The starting design was a 94-residue helical minibinder directed at a DUF4258 domain-containing protein from Chloroflexota. It lay with its third helix across the target's strands, while its first two helices reached target helices on either side. Every structure and every effect on binding described here was a computational prediction, not a measurement.

Target sequence: MSANLVITDHARQRMARRNVSKQQLSFILEHGEETHCAGARLVHLRRKDIPEPLRRVDKFARLEGVTVVLSSDSPTVMTVWRNRRHGLRRIRDKPRYSC

Starting design: MSVLGRLYALFQEAEREIHRAAHQNAPLRALEAIAERYRQKMSDVIERSPLSPAQRRRMEQIRDVWGLELLPEAFNEFDEAEERLAASGLRHHQ

On the binder's third helix, V65, L68 and A74 rested on a nonpolar patch that included the target's V69, M78, W81 and I91. Binder E69 hydrogen-bonded to the target's H10 and T79 and formed a salt bridge with its R14. From the other helices, binder E15 and E32 paired with the target's R14 and K94, respectively. Each mutant was compared with the best design so far, called the working design.

The first mutant carried F75->W, in the third helix, and its predicted affinity fell sharply. The phenylalanine had only grazed the target's R18, and with tryptophan no reliable pose emerged. So faint an original contact did not explain the loss, and the starting design was retained.

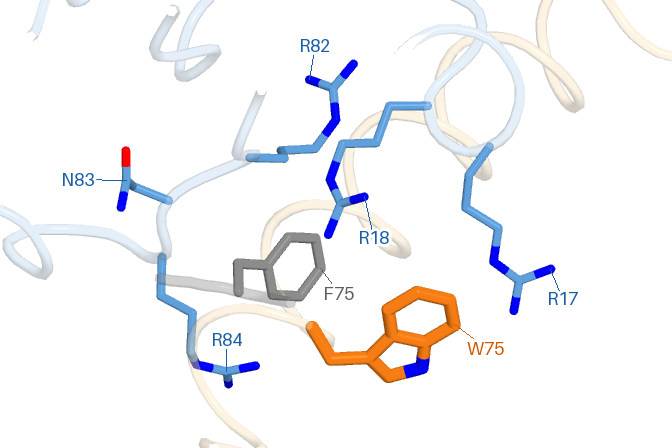
F75->W, overlaid on the earlier pose near target R17, R18 and R82, with the old side chain gray, the new one orange and target residues blue. Only one of the repeated predictions is pictured each time, with dashes for its possible hydrogen bonds; a bond that most other predictions lack is treated as absent in the text.

Our model estimated that L68->F greatly diminished binding. The leucine had nestled among the target's A38, W81, I91 and Y97. Phenylalanine kept the last three and made a backbone hydrogen bond to Y97, but it left A38, the pose shifted, and binder E73 came away from the target's G87 and I91. The rigid ring was probably too bulky for this pocket, so leucine stayed.

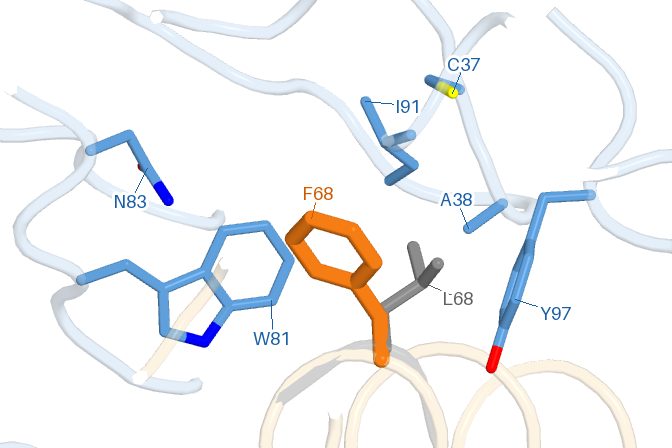
L68->F among target A38, W81, I91 and Y97.

With L71->Q, predicted binding appeared enhanced. Leucine at this third-helix position had lain against the target's K94 and Y97. Glutamine gave up the tyrosine but stayed against K94 and added a hydrogen bond to it. An amide can both lie along a lysine's carbon chain and accept a bond from its charged tip, which may have suited this spot better. This mutant became the working design.

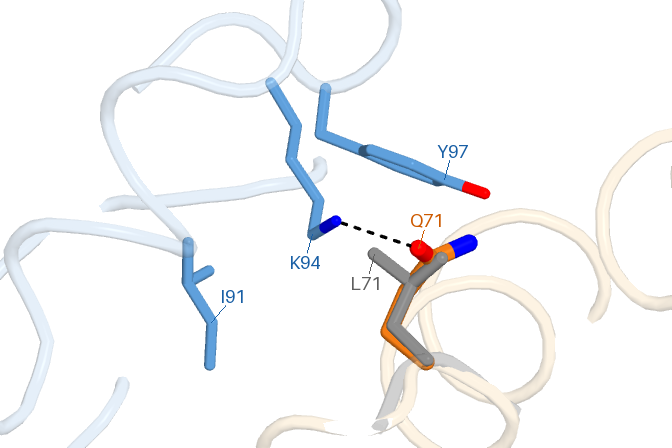
L71->Q beside target I91, K94 and Y97.

When F75->W was tried on this new background, the modelled interaction kept about the same strength. The phenylalanine had no stable partner here, and tryptophan merely brushed the target's R18 and R82. The replacement was not adopted, but it showed that the same change can fare differently in closely related designs.

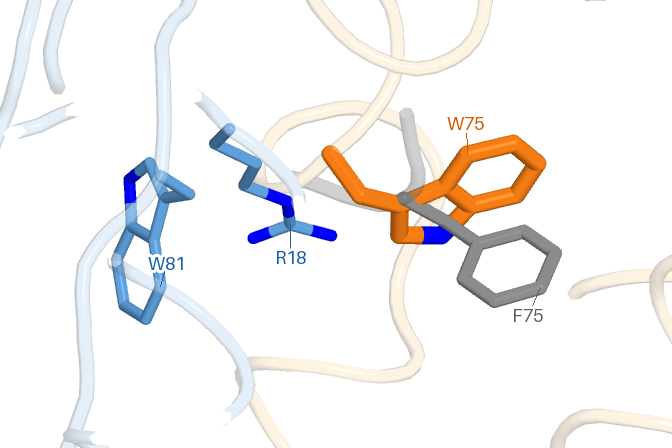
F75->W near target R18 and W81.

After A74->W, predicted affinity dropped steeply. The small alanine had sat against the target's W81, and tryptophan reached both W81 and I91. However, the pose moved: new contacts formed with the target's M78 and W81, while binder R39 lost the target's Y97 and binder Q71 lost its packing on K94. The large ring seemed to have displaced the helix from a better seat, and alanine was kept.

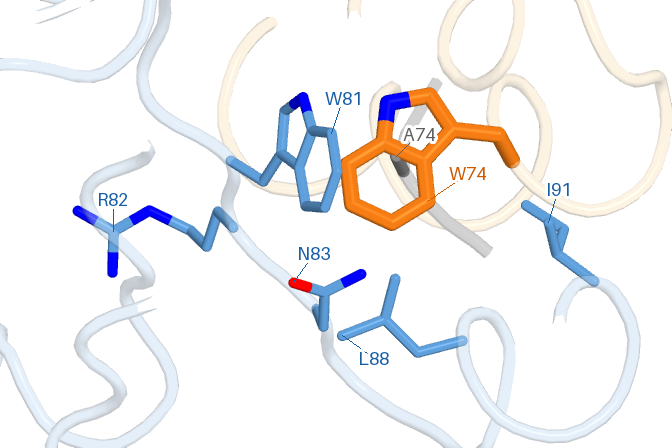
A74->W beside target W81 and I91.

The model estimated that D64->L, earlier in the same helix, weakened binding severely. In the working design the aspartate touched the target's A38 and Y97, whereas leucine touched only A38. Despite new polar contacts elsewhere, binder E73 and A74 lost their hold on the target's I91 and W81, respectively. An acidic side chain may have been preferable beside this positively charged target, and the replacement was dropped.

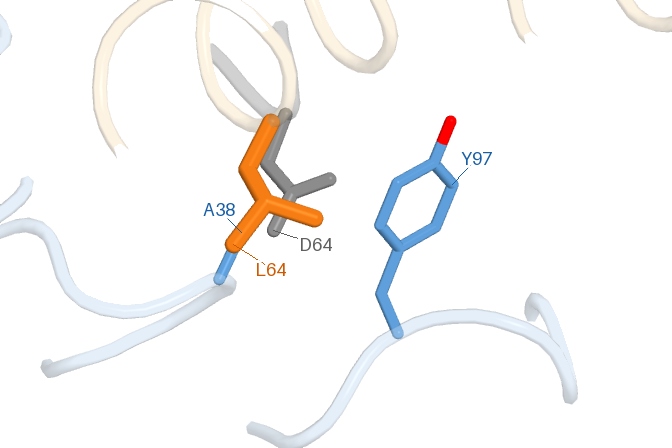
D64->L next to target A38 and Y97.

In the presence of E69->R, computed binding appeared drastically diminished. The glutamate had hydrogen-bonded to the target's H10 and T79, paired with R14 and leaned on W81. With arginine, the binder could not be placed with confidence. Reversing the charge presumably removed that network and set a positive group against R14, so glutamate remained.

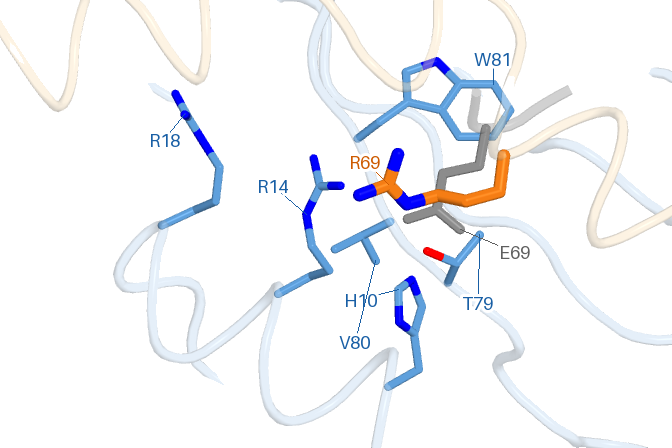
E69->R among target H10, R14, T79 and W81.

The modelled interaction of the Y8->D mutant gained strength over the working design. This first-helix tyrosine had rested on the target's H10 and hydrogen-bonded to Q13, while aspartate scarcely reached H10. The contacts therefore did not account for the gain, although added negative charge near a basic surface could have helped. Y8->D joined L71->Q in the working design.

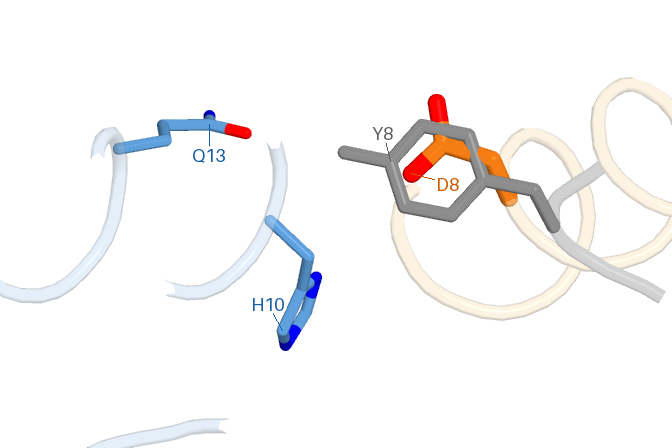
Y8->D near target H10 and Q13.

Predicted affinity was maintained following I62->V, in the third helix. Both side chains only skimmed the target's M78, so removing a methyl group apparently cost little. Binder E73 picked up contacts with the target's N83 and K94 to no evident benefit, and isoleucine stayed.

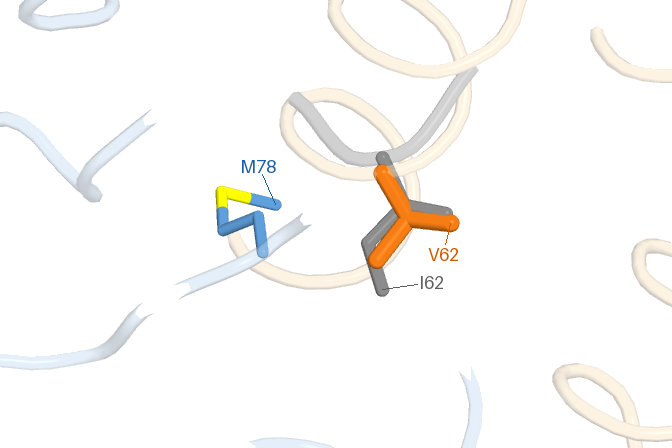
I62->V beside target M78.

Our model estimated that P72->V boosted binding. The proline had made no lasting contact, but valine settled onto the target's W81 and I91. The pose shifted, bringing binder L68 against the target's A38 and moving binder E73 from the target's R90 and I91 into salt bridges with R14 and R18. Binder Q71 lost its hydrogen bond to the target's K94.

Valine probably helped by covering the nonpolar patch, and it also restored a backbone amide hydrogen, which proline lacks, within the third helix. The two effects could not be separated. P72->V was carried into the working design.

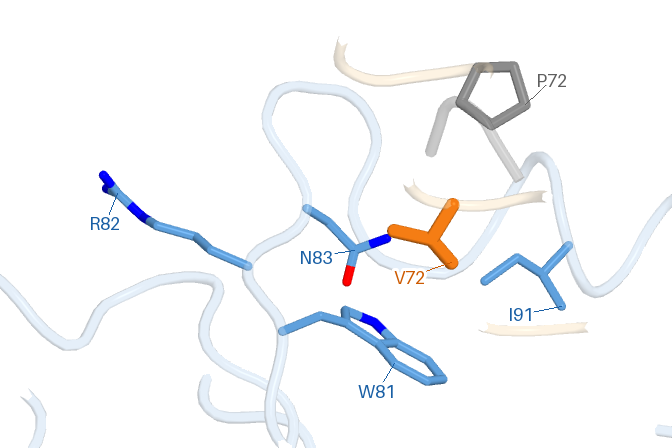
P72->V against target W81 and I91.

With Q61->R, predicted binding appeared unaffected. The glutamine had been only loosely near the target's S72, D73 and M78, and arginine formed a salt bridge with D73. Binder E80 also paired with the target's R84 as binder D79 left it. Salt bridges at an exposed edge compete with water and often yield little, which may have applied here. Glutamine was retained.

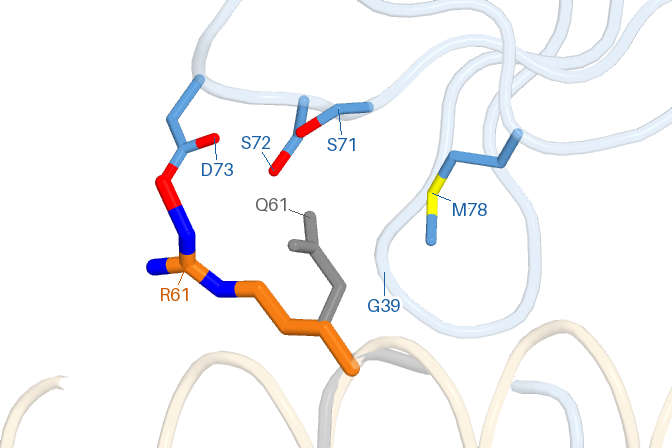
Q61->R near target S72, D73 and M78.

The E73->L mutant roughly matched the working design in computed strength. Glutamate's salt bridges to the target's R14 and R18 disappeared, and leucine found no regular partner. Either those bridges contributed little or a new one, between binder E80 and target R84, compensated. The replacement was not kept.

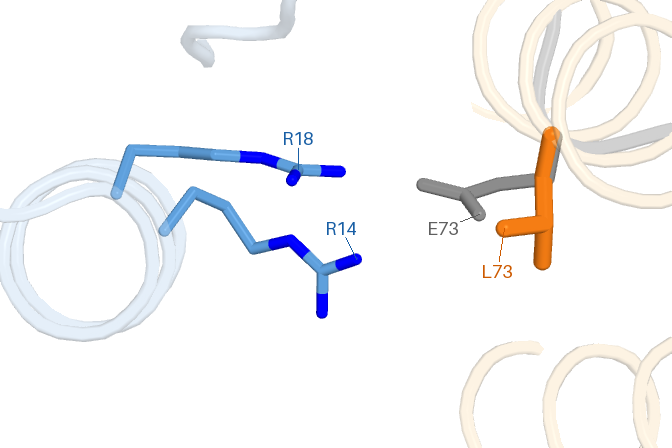
E73->L facing target R14 and R18.

Following L68->I, predicted affinity held steady. Isoleucine preserved leucine's contacts with the target's W81, I91 and Y97 and exchanged A38 for C37, while binder Q71 and F75 gained contact with I91. Set beside the phenylalanine mutant, this suggested a pocket suited to an aliphatic side chain of about leucine's size. Leucine remained.

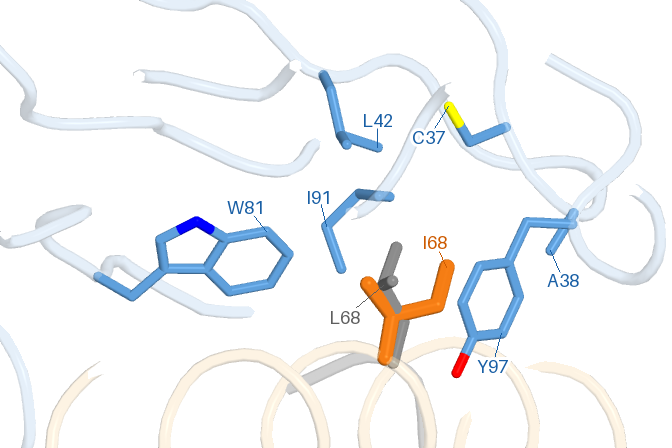
L68->I among target C37, A38, W81, I91 and Y97.

The model found no real change in binding with E83->Q, toward the far end of the third helix. The glutamate had paired with the R84 and R85 of a target loop, and neutral glutamine held neither. Binder E80 again took up R84, so neighboring acids may have been able to stand in for one another. The working design was left as it was.

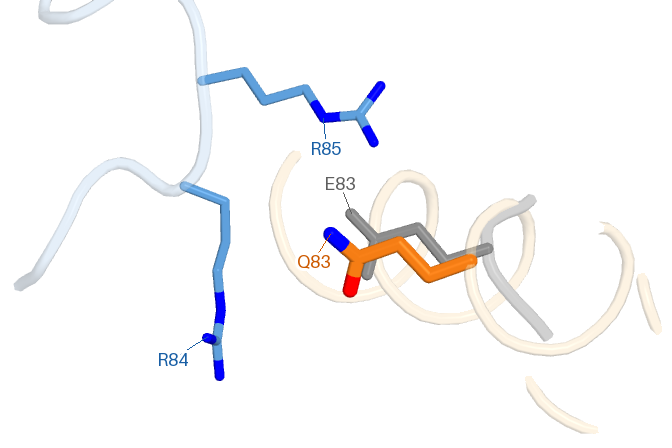
E83->Q near target R84 and R85.

In the presence of N76->V, modelled binding appeared much the same. Asparagine had hydrogen-bonded to the target's backbone at R82 and R84. Valine, whose side chain cannot do so, leaned on N83 instead, and binder D79, E80 and E83 all lost contacts with the target's R84. That so much could go without a penalty suggested this loop was a secondary site. Asparagine stayed.

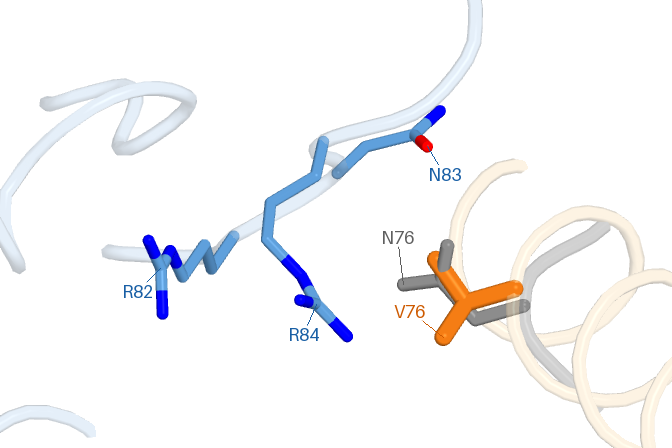
N76->V beside target R82, N83 and R84.

The D64->E mutant kept the predicted strength of the working design. Aspartate by now barely reached the target's A38, and the longer glutamate rested on it. Unlike leucine, tried on an earlier background, glutamate preserved the charge, which fitted a role for acidity over packing here. It was not adopted.

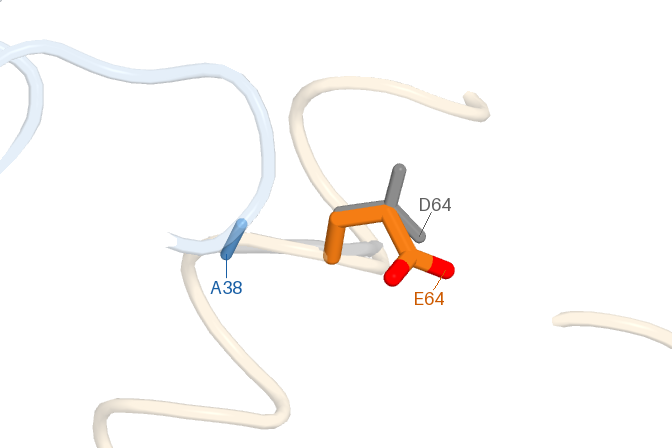
D64->E next to target A38.

With F75->W on the current background, predicted affinity was maintained. The phenylalanine now lay on the target's R90 and K94, and tryptophan lay on R90 and I91, while binder E32 and Q71 lost their contacts with K94. The larger ring appeared to trade contacts without adding strength, so phenylalanine was kept.

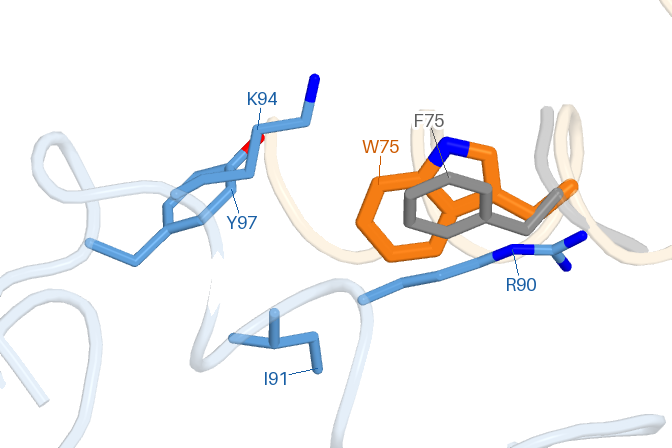
F75->W among target R90, I91, K94 and Y97.

The best design overall combined Y8->D, L71->Q and P72->V. It was predicted to bind far better than the starting design, with a confidently modelled interface.

Final design: MSVLGRLDALFQEAEREIHRAAHQNAPLRALEAIAERYRQKMSDVIERSPLSPAQRRRMEQIRDVWGLELQVEAFNEFDEAEERLAASGLRHHQ

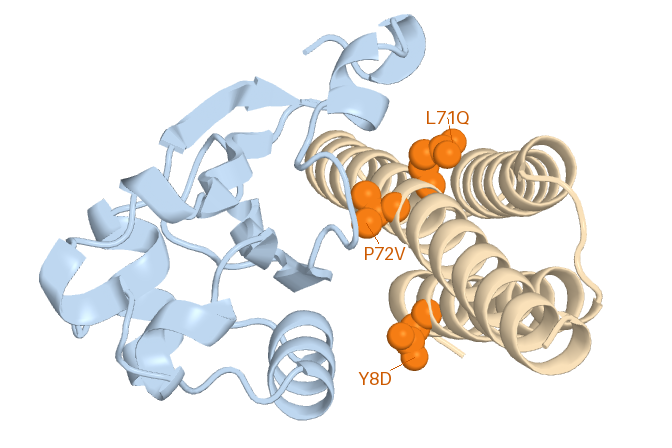
The final complex, with the target pale blue, the binder pale orange and the side chains that differ from the start as orange spheres.

For this target, the predictions favored a helix presenting medium-sized aliphatic side chains to the patch around the target's W81 and I91: leucine or isoleucine at binder position 68 and valine rather than proline at 72. Beside them, they favored glutamate at 69 to engage the target's H10, R14 and T79, and glutamine over leucine at 71, next to the target's K94. Binder F11, V65 and W66 added packing, and E15, E32 and E36 added salt bridges, though none of these was varied.

Around that core, the predictions favored aspartate over tyrosine at binder position 8 and tolerated either acid at 64, while individual polar contacts from 61, 73, 76 and 83 made little difference. They argued against large aromatic rings at 68 and 74, leucine at 64 and a positive charge at 69, and tryptophan at 75 never helped. A modelled contact gained or lost was, by itself, a poor guide to predicted affinity.